The target was an acylphosphatase from Niabella: MKTKKIVITGKVQGVFFRKSAKEQADIMGILGTAENQSDGSVLIYAAGDEEPLQRFTDWCRKGPANATVTQVEVTDVPETQEYRWFEILG

The starting binder was an antibody Fv: VH: QVQLQQWGAGLLKPSETLSLTCGVYGESFGYFAWSWVRQPPGKRLEWIGEIEDDGEIIYHPSLKSRVTISLDMSKNQFSLNLTSVTAADTAVYFCARLDTTLNSVRAPWGQGTLVTVSS VL: DIQMTQSPSFVSASVGDRVTITCRASQGVYNNLAWYQQKPGKAPKLVIYAADVLQSGVPSRFSGSGSGTEFTLTISSLQPEDFATYYCQHYYIDSSFGQGTKLEIK

In silico complex, binder last:
Amino acid sequence: MKTKKIVITGKVQGVFFRKSAKEQADIMGILGTAENQSDGSVLIYAAGDEEPLQRFTDWCRKGPANATVTQVEVTDVPETQEYRWFEILG
Amino acid sequence: QVQLQQWGAGLLKPSETLSLTCGVYGESFGYFAWSWVRQPPGKRLEWIGEIEDDGEIIYHPSLKSRVTISLDMSKNQFSLNLTSVTAADTAVYFCARLDTTLNSVRAPWGQGTLVTVSS
Amino acid sequence: DIQMTQSPSFVSASVGDRVTITCRASQGVYNNLAWYQQKPGKAPKLVIYAADVLQSGVPSRFSGSGSGTEFTLTISSLQPEDFATYYCQHYYIDSSFGQGTKLEIK
């Protein structure tokens, strides 16, 4: 189980990004959170096994149909939280 | 505190168009998602559709051909039009904000408007 | 479409009783489930979201559990103000509501 911090930049708010991310995470068994940032980006903390987590990260580079993703920053982070589900914060 | 208030005609004849408006008060209207739900007398709540903060609209498949939801940013209002009504459309209609922090659950809700379609 | 079925349709209980209401989805919805309380003539109020997370301002006697296709709402010690109809709602992709459970105080 690894945790990644994923920051998605582009036209990514107001396009169902967080809802679509939860749907993908639920299917792939990814836990964590998604939150809109004041700078227009989407912040995701994603936790899971390496292979599903890579598939989820790859999905984030595309996003939902109406999104335009221009940058995705991925950082490995310590597992300091226990998530039970993937949840949308704000 | 955000508050939702609704208005529109509550008594219709068959084949008329239902038209309701929901006003958003108290906080900046902003880019929020908005929804319409109805409840026929003595029956369950029925989702009608929603307009997302980017303007994308999703309707319940059974209503898609008759329903229009629209947003007026300049007035902080969103509306529901349902064409060709029948007695089956008699219900209390509610507007609600979709709370994206709660995975598209609905809070707050408007006060509700009873719409009766005569026989 | 995902059909939501609640049971029982009606509960008669006394103040202080423990009440459990069940919601069943025709297809898996993961944890994308909410519970609402509705009193006569009023809009519904959110009680539980994400299957088991208590909405702010809701008394701790309310709790939710379950995932996938089977969910429960529990009131651990019924109070007079809990008389209402309770609805579950899934929000996986689209949305639909259960038929409701009317809770009546003896």

Nothing here was measured; every structure and binding effect was a computational prediction.

We begin with LC Y92K. (LC and HC mark the binder's light and heavy chains, each numbered sequentially.) This CDR-L3 tyrosine only grazed target I27. In summary, the swap was a predicted setback. The mutant had no reliable pose, and so faint a contact hardly explained the loss. We kept the starting design.

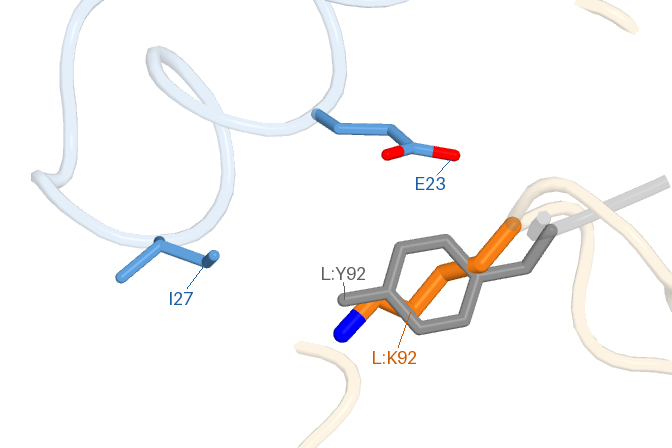
Here is LC Y92K near target E23 and I27, with the old side chain gray, the new one orange and target residues blue. These views use one predicted model apiece and draw its polar contacts as dashes; the text goes by what most predictions agree on, which may be fewer bonds.

Next came HC E52F and HC D53E in CDR-H2, with LC I93L in CDR-L3. The glutamate had rested against target F16, while the aspartate brushed target G14 and the isoleucine brushed target K19 and E23. Following these swaps, the target was predicted to be bound less well. No trustworthy structure emerged, so the blame could not be divided.

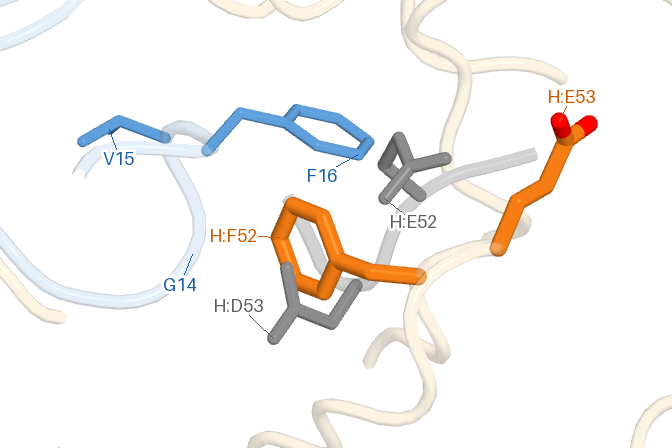
HC E52F and HC D53E appear beside target G14, V15 and F16.

Now consider LC Y30L and LC N31D in CDR-L1, together with LC Y92I. LC Y30 lay against target D26 and W85. LC N31 hydrogen-bonded to target K22 and E87 and also met W85, while LC Y92 grazed target I27. Against this target, the combination was computed to be unfavorable. Its placement was uncertain, though losing an aromatic ring or putting an acid beside target E87 could have hurt.

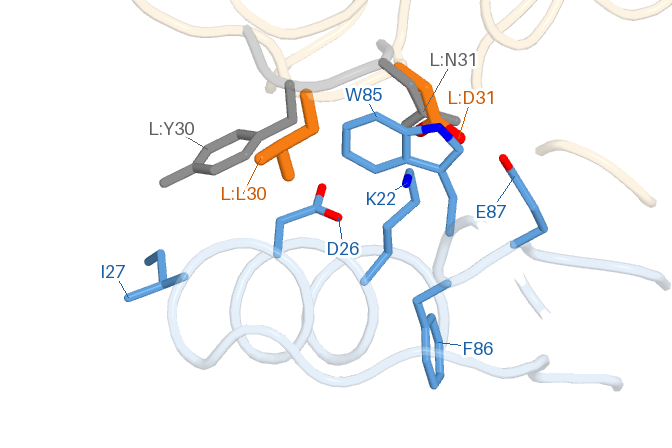
LC Y30L and LC N31D are laid onto the earlier pose, near target K22, D26, W85 and E87.

Another mutant paired HC D53F with LC Y30R, replacing the aspartate near target G14 and the tyrosine against target D26 and W85. The prediction amounted to a large setback, with no dependable pose. Arginine might seem a natural partner for target D26, but perhaps the ring mattered more; the HC swap could also have contributed.

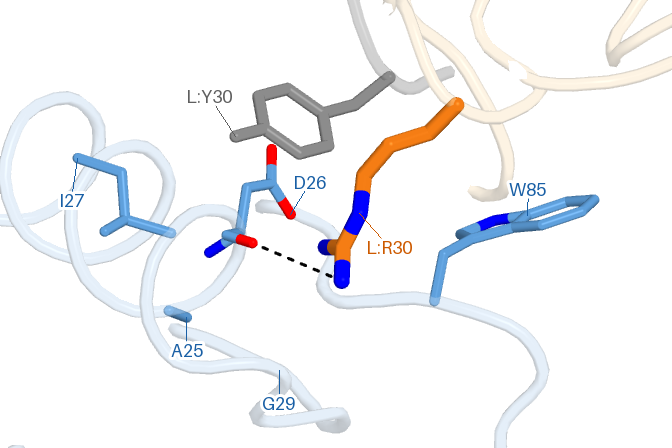
LC Y30R is shown with target D26, I27 and W85.

Then we had LC N32Q and LC I93A. The CDR-L1 asparagine hydrogen-bonded to target D26, and the isoleucine lightly touched target K19 and E23. After these swaps, binding was expected to be far weaker. The binder could not be placed reliably. Glutamine keeps the amide but adds a carbon, which may have spoiled the bond's geometry, although the alanine's effect was not separated.

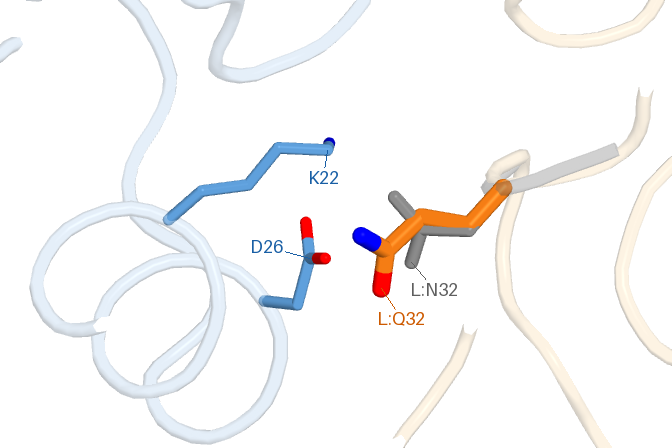
LC N32Q is overlaid on the earlier pose beside target K22 and D26.

What about HC E52L, LC Y30F and LC I93Y? On the target, the glutamate met F16, the tyrosine met D26 and W85, and the isoleucine skimmed K19 and E23. Together they had essentially no predicted effect. Leucine and phenylalanine preserved the old packing, and the new tyrosine lay against target E23, with a backbone hydrogen bond to it. This suggested that LC position 30 could spare its hydroxyl. The starting design stayed.

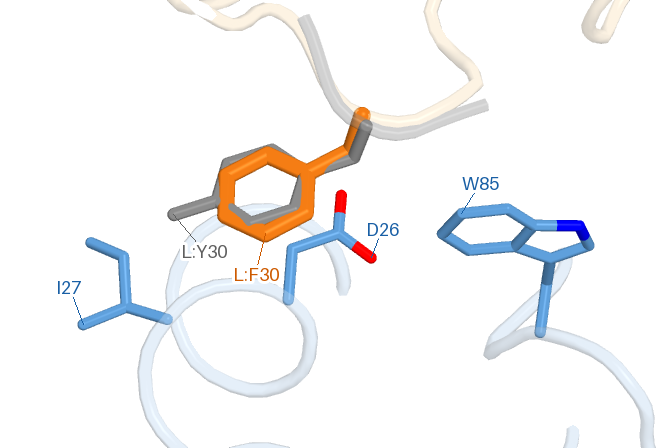
LC Y30F sits among target D26, I27 and W85.

LC Y30K came with LC A50Y, changing that same tyrosine against target D26 and W85, plus a CDR-L2 alanine that just reached target E87. The computed verdict was a large setback. There was no credible pose to inspect; removing one ring and crowding another into a small space were both plausible causes.

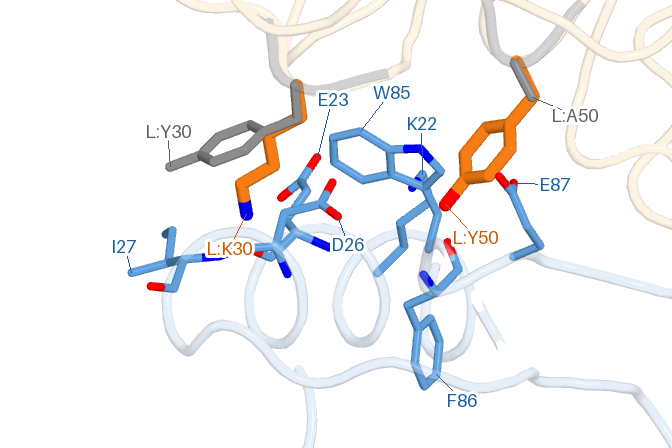
LC Y30K and LC A50Y are placed on the earlier pose, with target D26, W85 and E87.

The next mutant combined HC D54E in CDR-H2, HC T100I in CDR-H3 and LC Y92N. The aspartate skimmed target G14, V15 and N66, the threonine hydrogen-bonded to target R18, and the tyrosine grazed target I27. With these swaps, modelled binding weakened, and the pose was unresolved. Isoleucine cannot make threonine's side-chain hydrogen bond, but either companion might have been responsible.

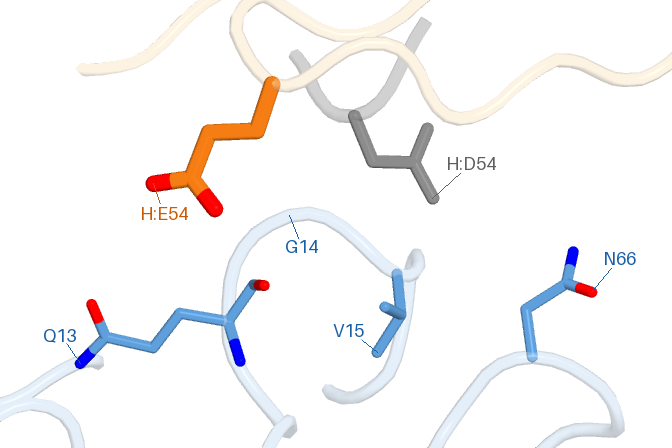
HC D54E appears with target Q13, G14, V15 and N66.

Now take HC I58S in CDR-H2, with LC Y92R and LC I93M. HC I58 had no consistent target contact, LC Y92 brushed target I27, and LC I93 brushed target K19 and E23. For this target, the trio was predicted to be favorable, and it became the best design so far.

The arginine formed a salt bridge with target E23. The methionine packed against that glutamate and made a backbone hydrogen bond to target K19. The serine just reached target F16 and K19, while HC T100 lost its bond to target R18. A closer fit of CDR-L3 to this target helix probably helped, though no swap was isolated. Positive charge alone seemed insufficient, since lysine at LC position 92 had fared poorly.

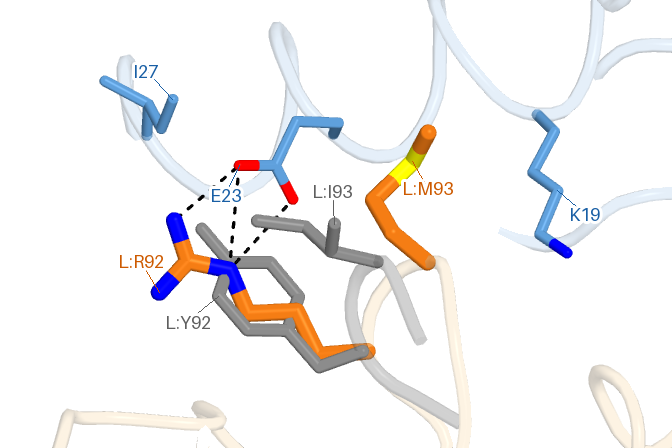
LC I93M and LC Y92R are shown with target K19, E23 and I27.

On that new background came LC D52K, at a CDR-L2 aspartate that formed a salt bridge with target R84. In short, it was a large predicted setback. No reliable pose remained, but the inference was straightforward: reversing the charge likely turned attraction into repulsion.

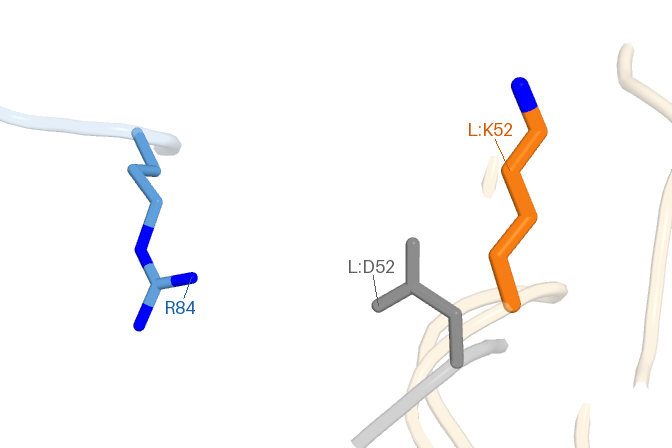
LC D52K appears beside target R84.

HC E56I replaced a CDR-H2 glutamate lying against target G14 and F16. Following this swap, the target was expected to be bound about as well as before. Isoleucine retained the contact with target F16, suggesting that packing mattered more than negative charge here. The swap was not carried forward.

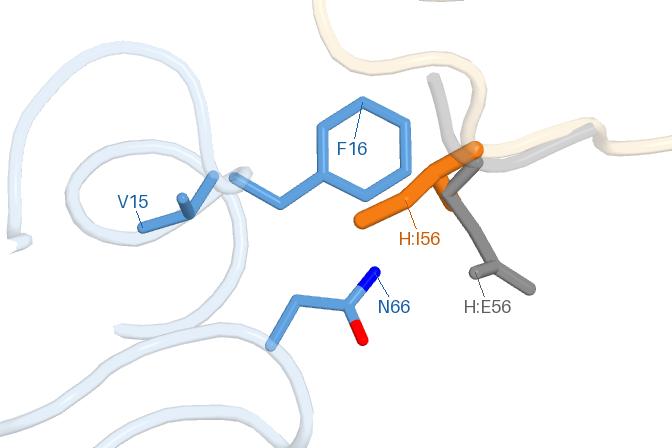
HC E56I is shown near target V15, F16 and N66, with the old binder laid onto the new pose.

Next were HC D53L and LC D52E. In the best design so far, these aspartates formed salt bridges with target R18 and R84, respectively. The pair was computed to be unfavorable. Neither replacement held a steady contact. Leucine has no charge to offer, and glutamate, although acidic, perhaps had the wrong reach; either lost bridge could have explained the result.

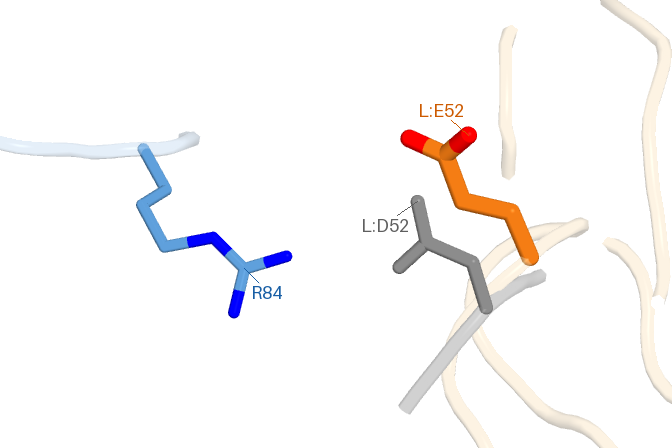
LC D52E is drawn with target R84.

Then came HC T100Y and HC T101A in CDR-H3, with LC Y30D. Both threonines grazed target I88, the second also E87, while the tyrosine now rested on target D26 and I27. The overall prediction was a large setback, without a trustworthy pose. An acid beside target D26 may have been repelled, and the ring was gone again, but the HC swaps clouded that reading.

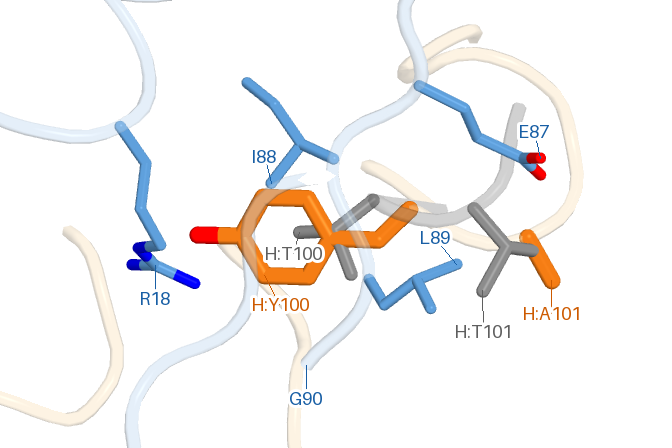
HC T100Y and HC T101A are overlaid on the earlier pose near target R18, E87 and I88.

Consider HC Y31A in CDR-H1 and HC I57V in CDR-H2. The tyrosine had no persistent target contact, and the isoleucine only skimmed target F16. After these swaps, the target was predicted to be bound better, making this the best design so far. The new side chains touched no more than the old ones. Nearby, however, HC F32 gained packing against target R18 and I88, and HC E56 against target V15. Smaller side chains may have let their neighbors settle closer, though which swap mattered was unclear.

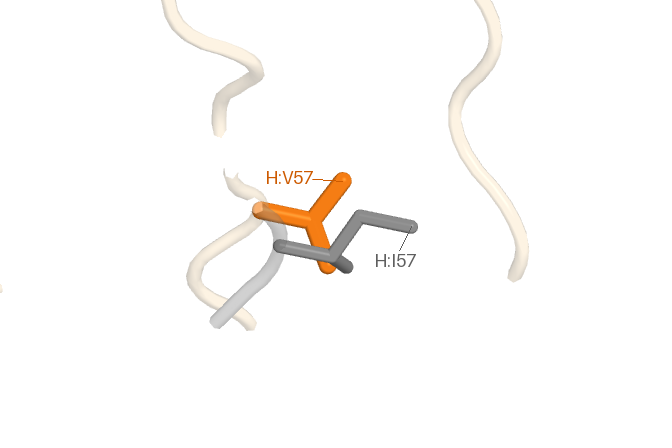
HC I57V is shown with no target residue close enough to draw.

From there, a mutant combined HC E56R, HC N103D and LC R92K. The glutamate lay along target G14, V15 and F16, the CDR-H3 asparagine by now had no stable contact, and the arginine paired with target E23. Against the target, this set was modelled as strongly unfavorable. Its pose was uncertain. Lysine may have been a poor substitute for arginine's broad charged group, or the altered HC charges may have disturbed the fit.

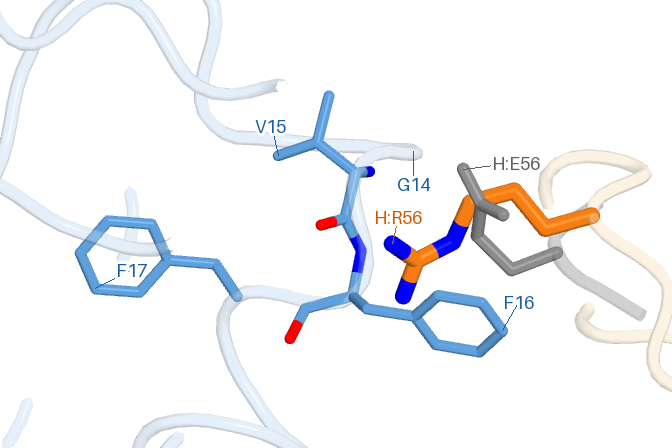
HC E56R is laid onto the earlier pose beside target G14, V15, F16 and F17.

Next came HC F32I in CDR-H1, HC D53N, and LC V53G in CDR-L2. The phenylalanine contacted target R18, K19 and I88, the aspartate formed a salt bridge with target R18, and the valine leaned on target W85. Taken together, they were a predicted setback. Isoleucine kept only target I88, asparagine offered target R18 an uncharged hydrogen bond, and glycine merely brushed target R84. Reduced packing and the lost charge pair were both likely costs.

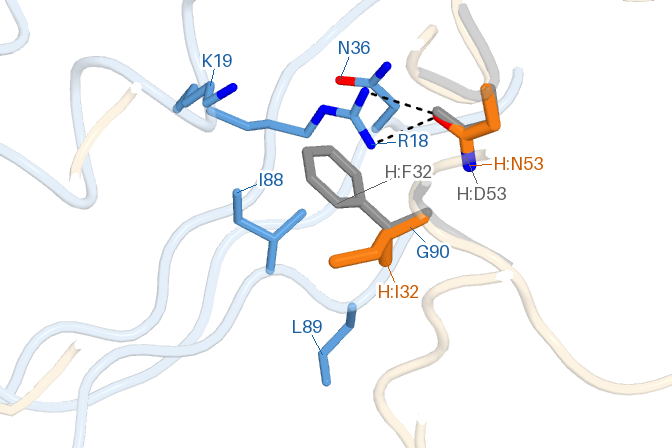
HC F32I and HC D53N appear with target R18, K19, N36 and I88.

HC T100I then returned on its own. At this stage, the threonine hydrogen-bonded to the backbone of target I88. Following the swap, predicted binding was about the same. Isoleucine made no lasting contact, so that bond apparently contributed little in this setting. We kept the threonine.

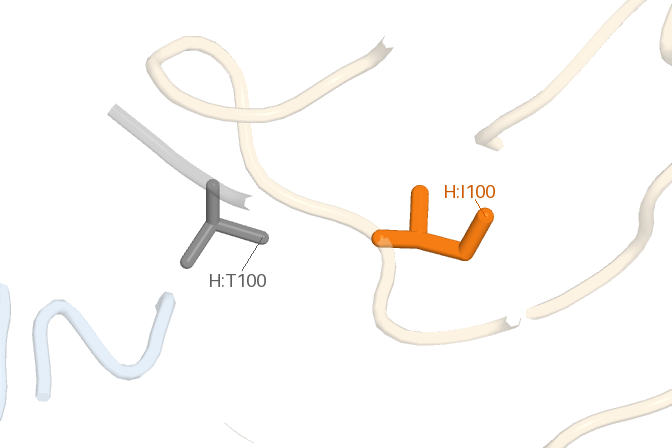
HC T100I is shown with the old binder laid onto the new pose and no target residue near enough to draw.

Next door in CDR-H3, HC D99Y replaced an aspartate with no steady hold on the target. This swap was computed to be favorable, and it was kept. The tyrosine packed against target I88 and hydrogen-bonded to its backbone. HC T101 also gained packing against target E87, and HC L102 against target W85. A large ring with a polar tip probably suited this strand, which offered both a hydrophobic side chain and backbone bonding partners.

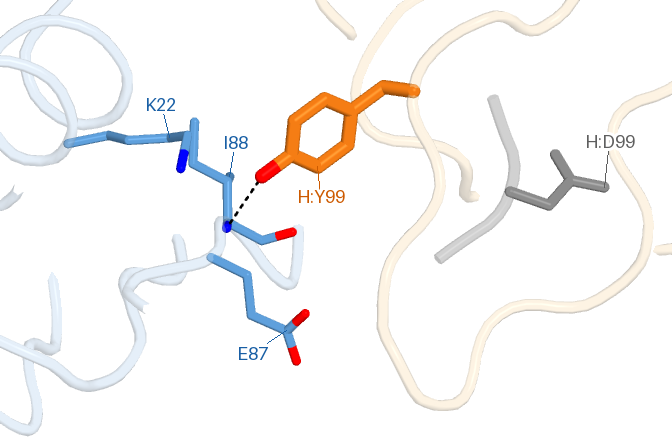
HC D99Y appears near target K22, E87 and I88, with the old binder laid onto the new pose.

That mutant was the best overall, predicted to bind far better than the start. It carried HC Y31A, I57V, I58S and D99Y, together with LC Y92R and I93M.

Its sequence was: VH: QVQLQQWGAGLLKPSETLSLTCGVYGESFGAFAWSWVRQPPGKRLEWIGEIEDDGEVSYHPSLKSRVTISLDMSKNQFSLNLTSVTAADTAVYFCARLYTTLNSVRAPWGQGTLVTVSS VL: DIQMTQSPSFVSASVGDRVTITCRASQGVYNNLAWYQQKPGKAPKLVIYAADVLQSGVPSRFSGSGSGTEFTLTISSLQPEDFATYYCQHYRMDSSFGQGTKLEIK

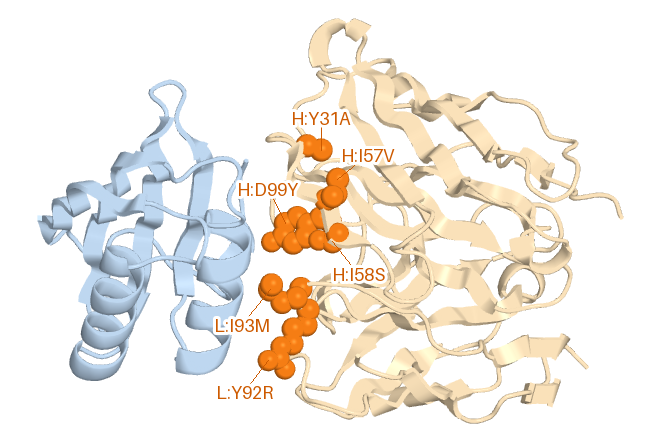
The whole final complex is shown with the target pale blue, the binder pale orange and the side chains changed from the start as orange spheres.

So what did this target want? The predictions favored well-placed complementary charges: acids at HC 50, 52, 53 and 54 facing target R18 and K19, aspartate at LC 52 for target R84, and arginine at LC 92 for target E23. LC N32 supplied a short amide for target K22 and D26.

They also favored aromatic packing, with HC F32 against target R18, K19 and I88, HC Y99 against target I88, and a ring at LC 30 beside target D26 and I27. LC M93 lay along the target helix, while hydrophobic HC L102 and LC Y49, A50 and V53 surrounded target W85. Smaller side chains at HC 31 and 57 were favored as a pair, and HC 56 and 100 each tolerated isoleucine.

The clearest things to avoid, by these predictions, were lysine at LC 52 and lysine at LC 92. Removing the ring at LC 30 or HC 32, replacing HC D53, and lengthening LC N32, LC D52 or HC D54 also looked unfavorable, although those swaps were only ever seen in combination with others.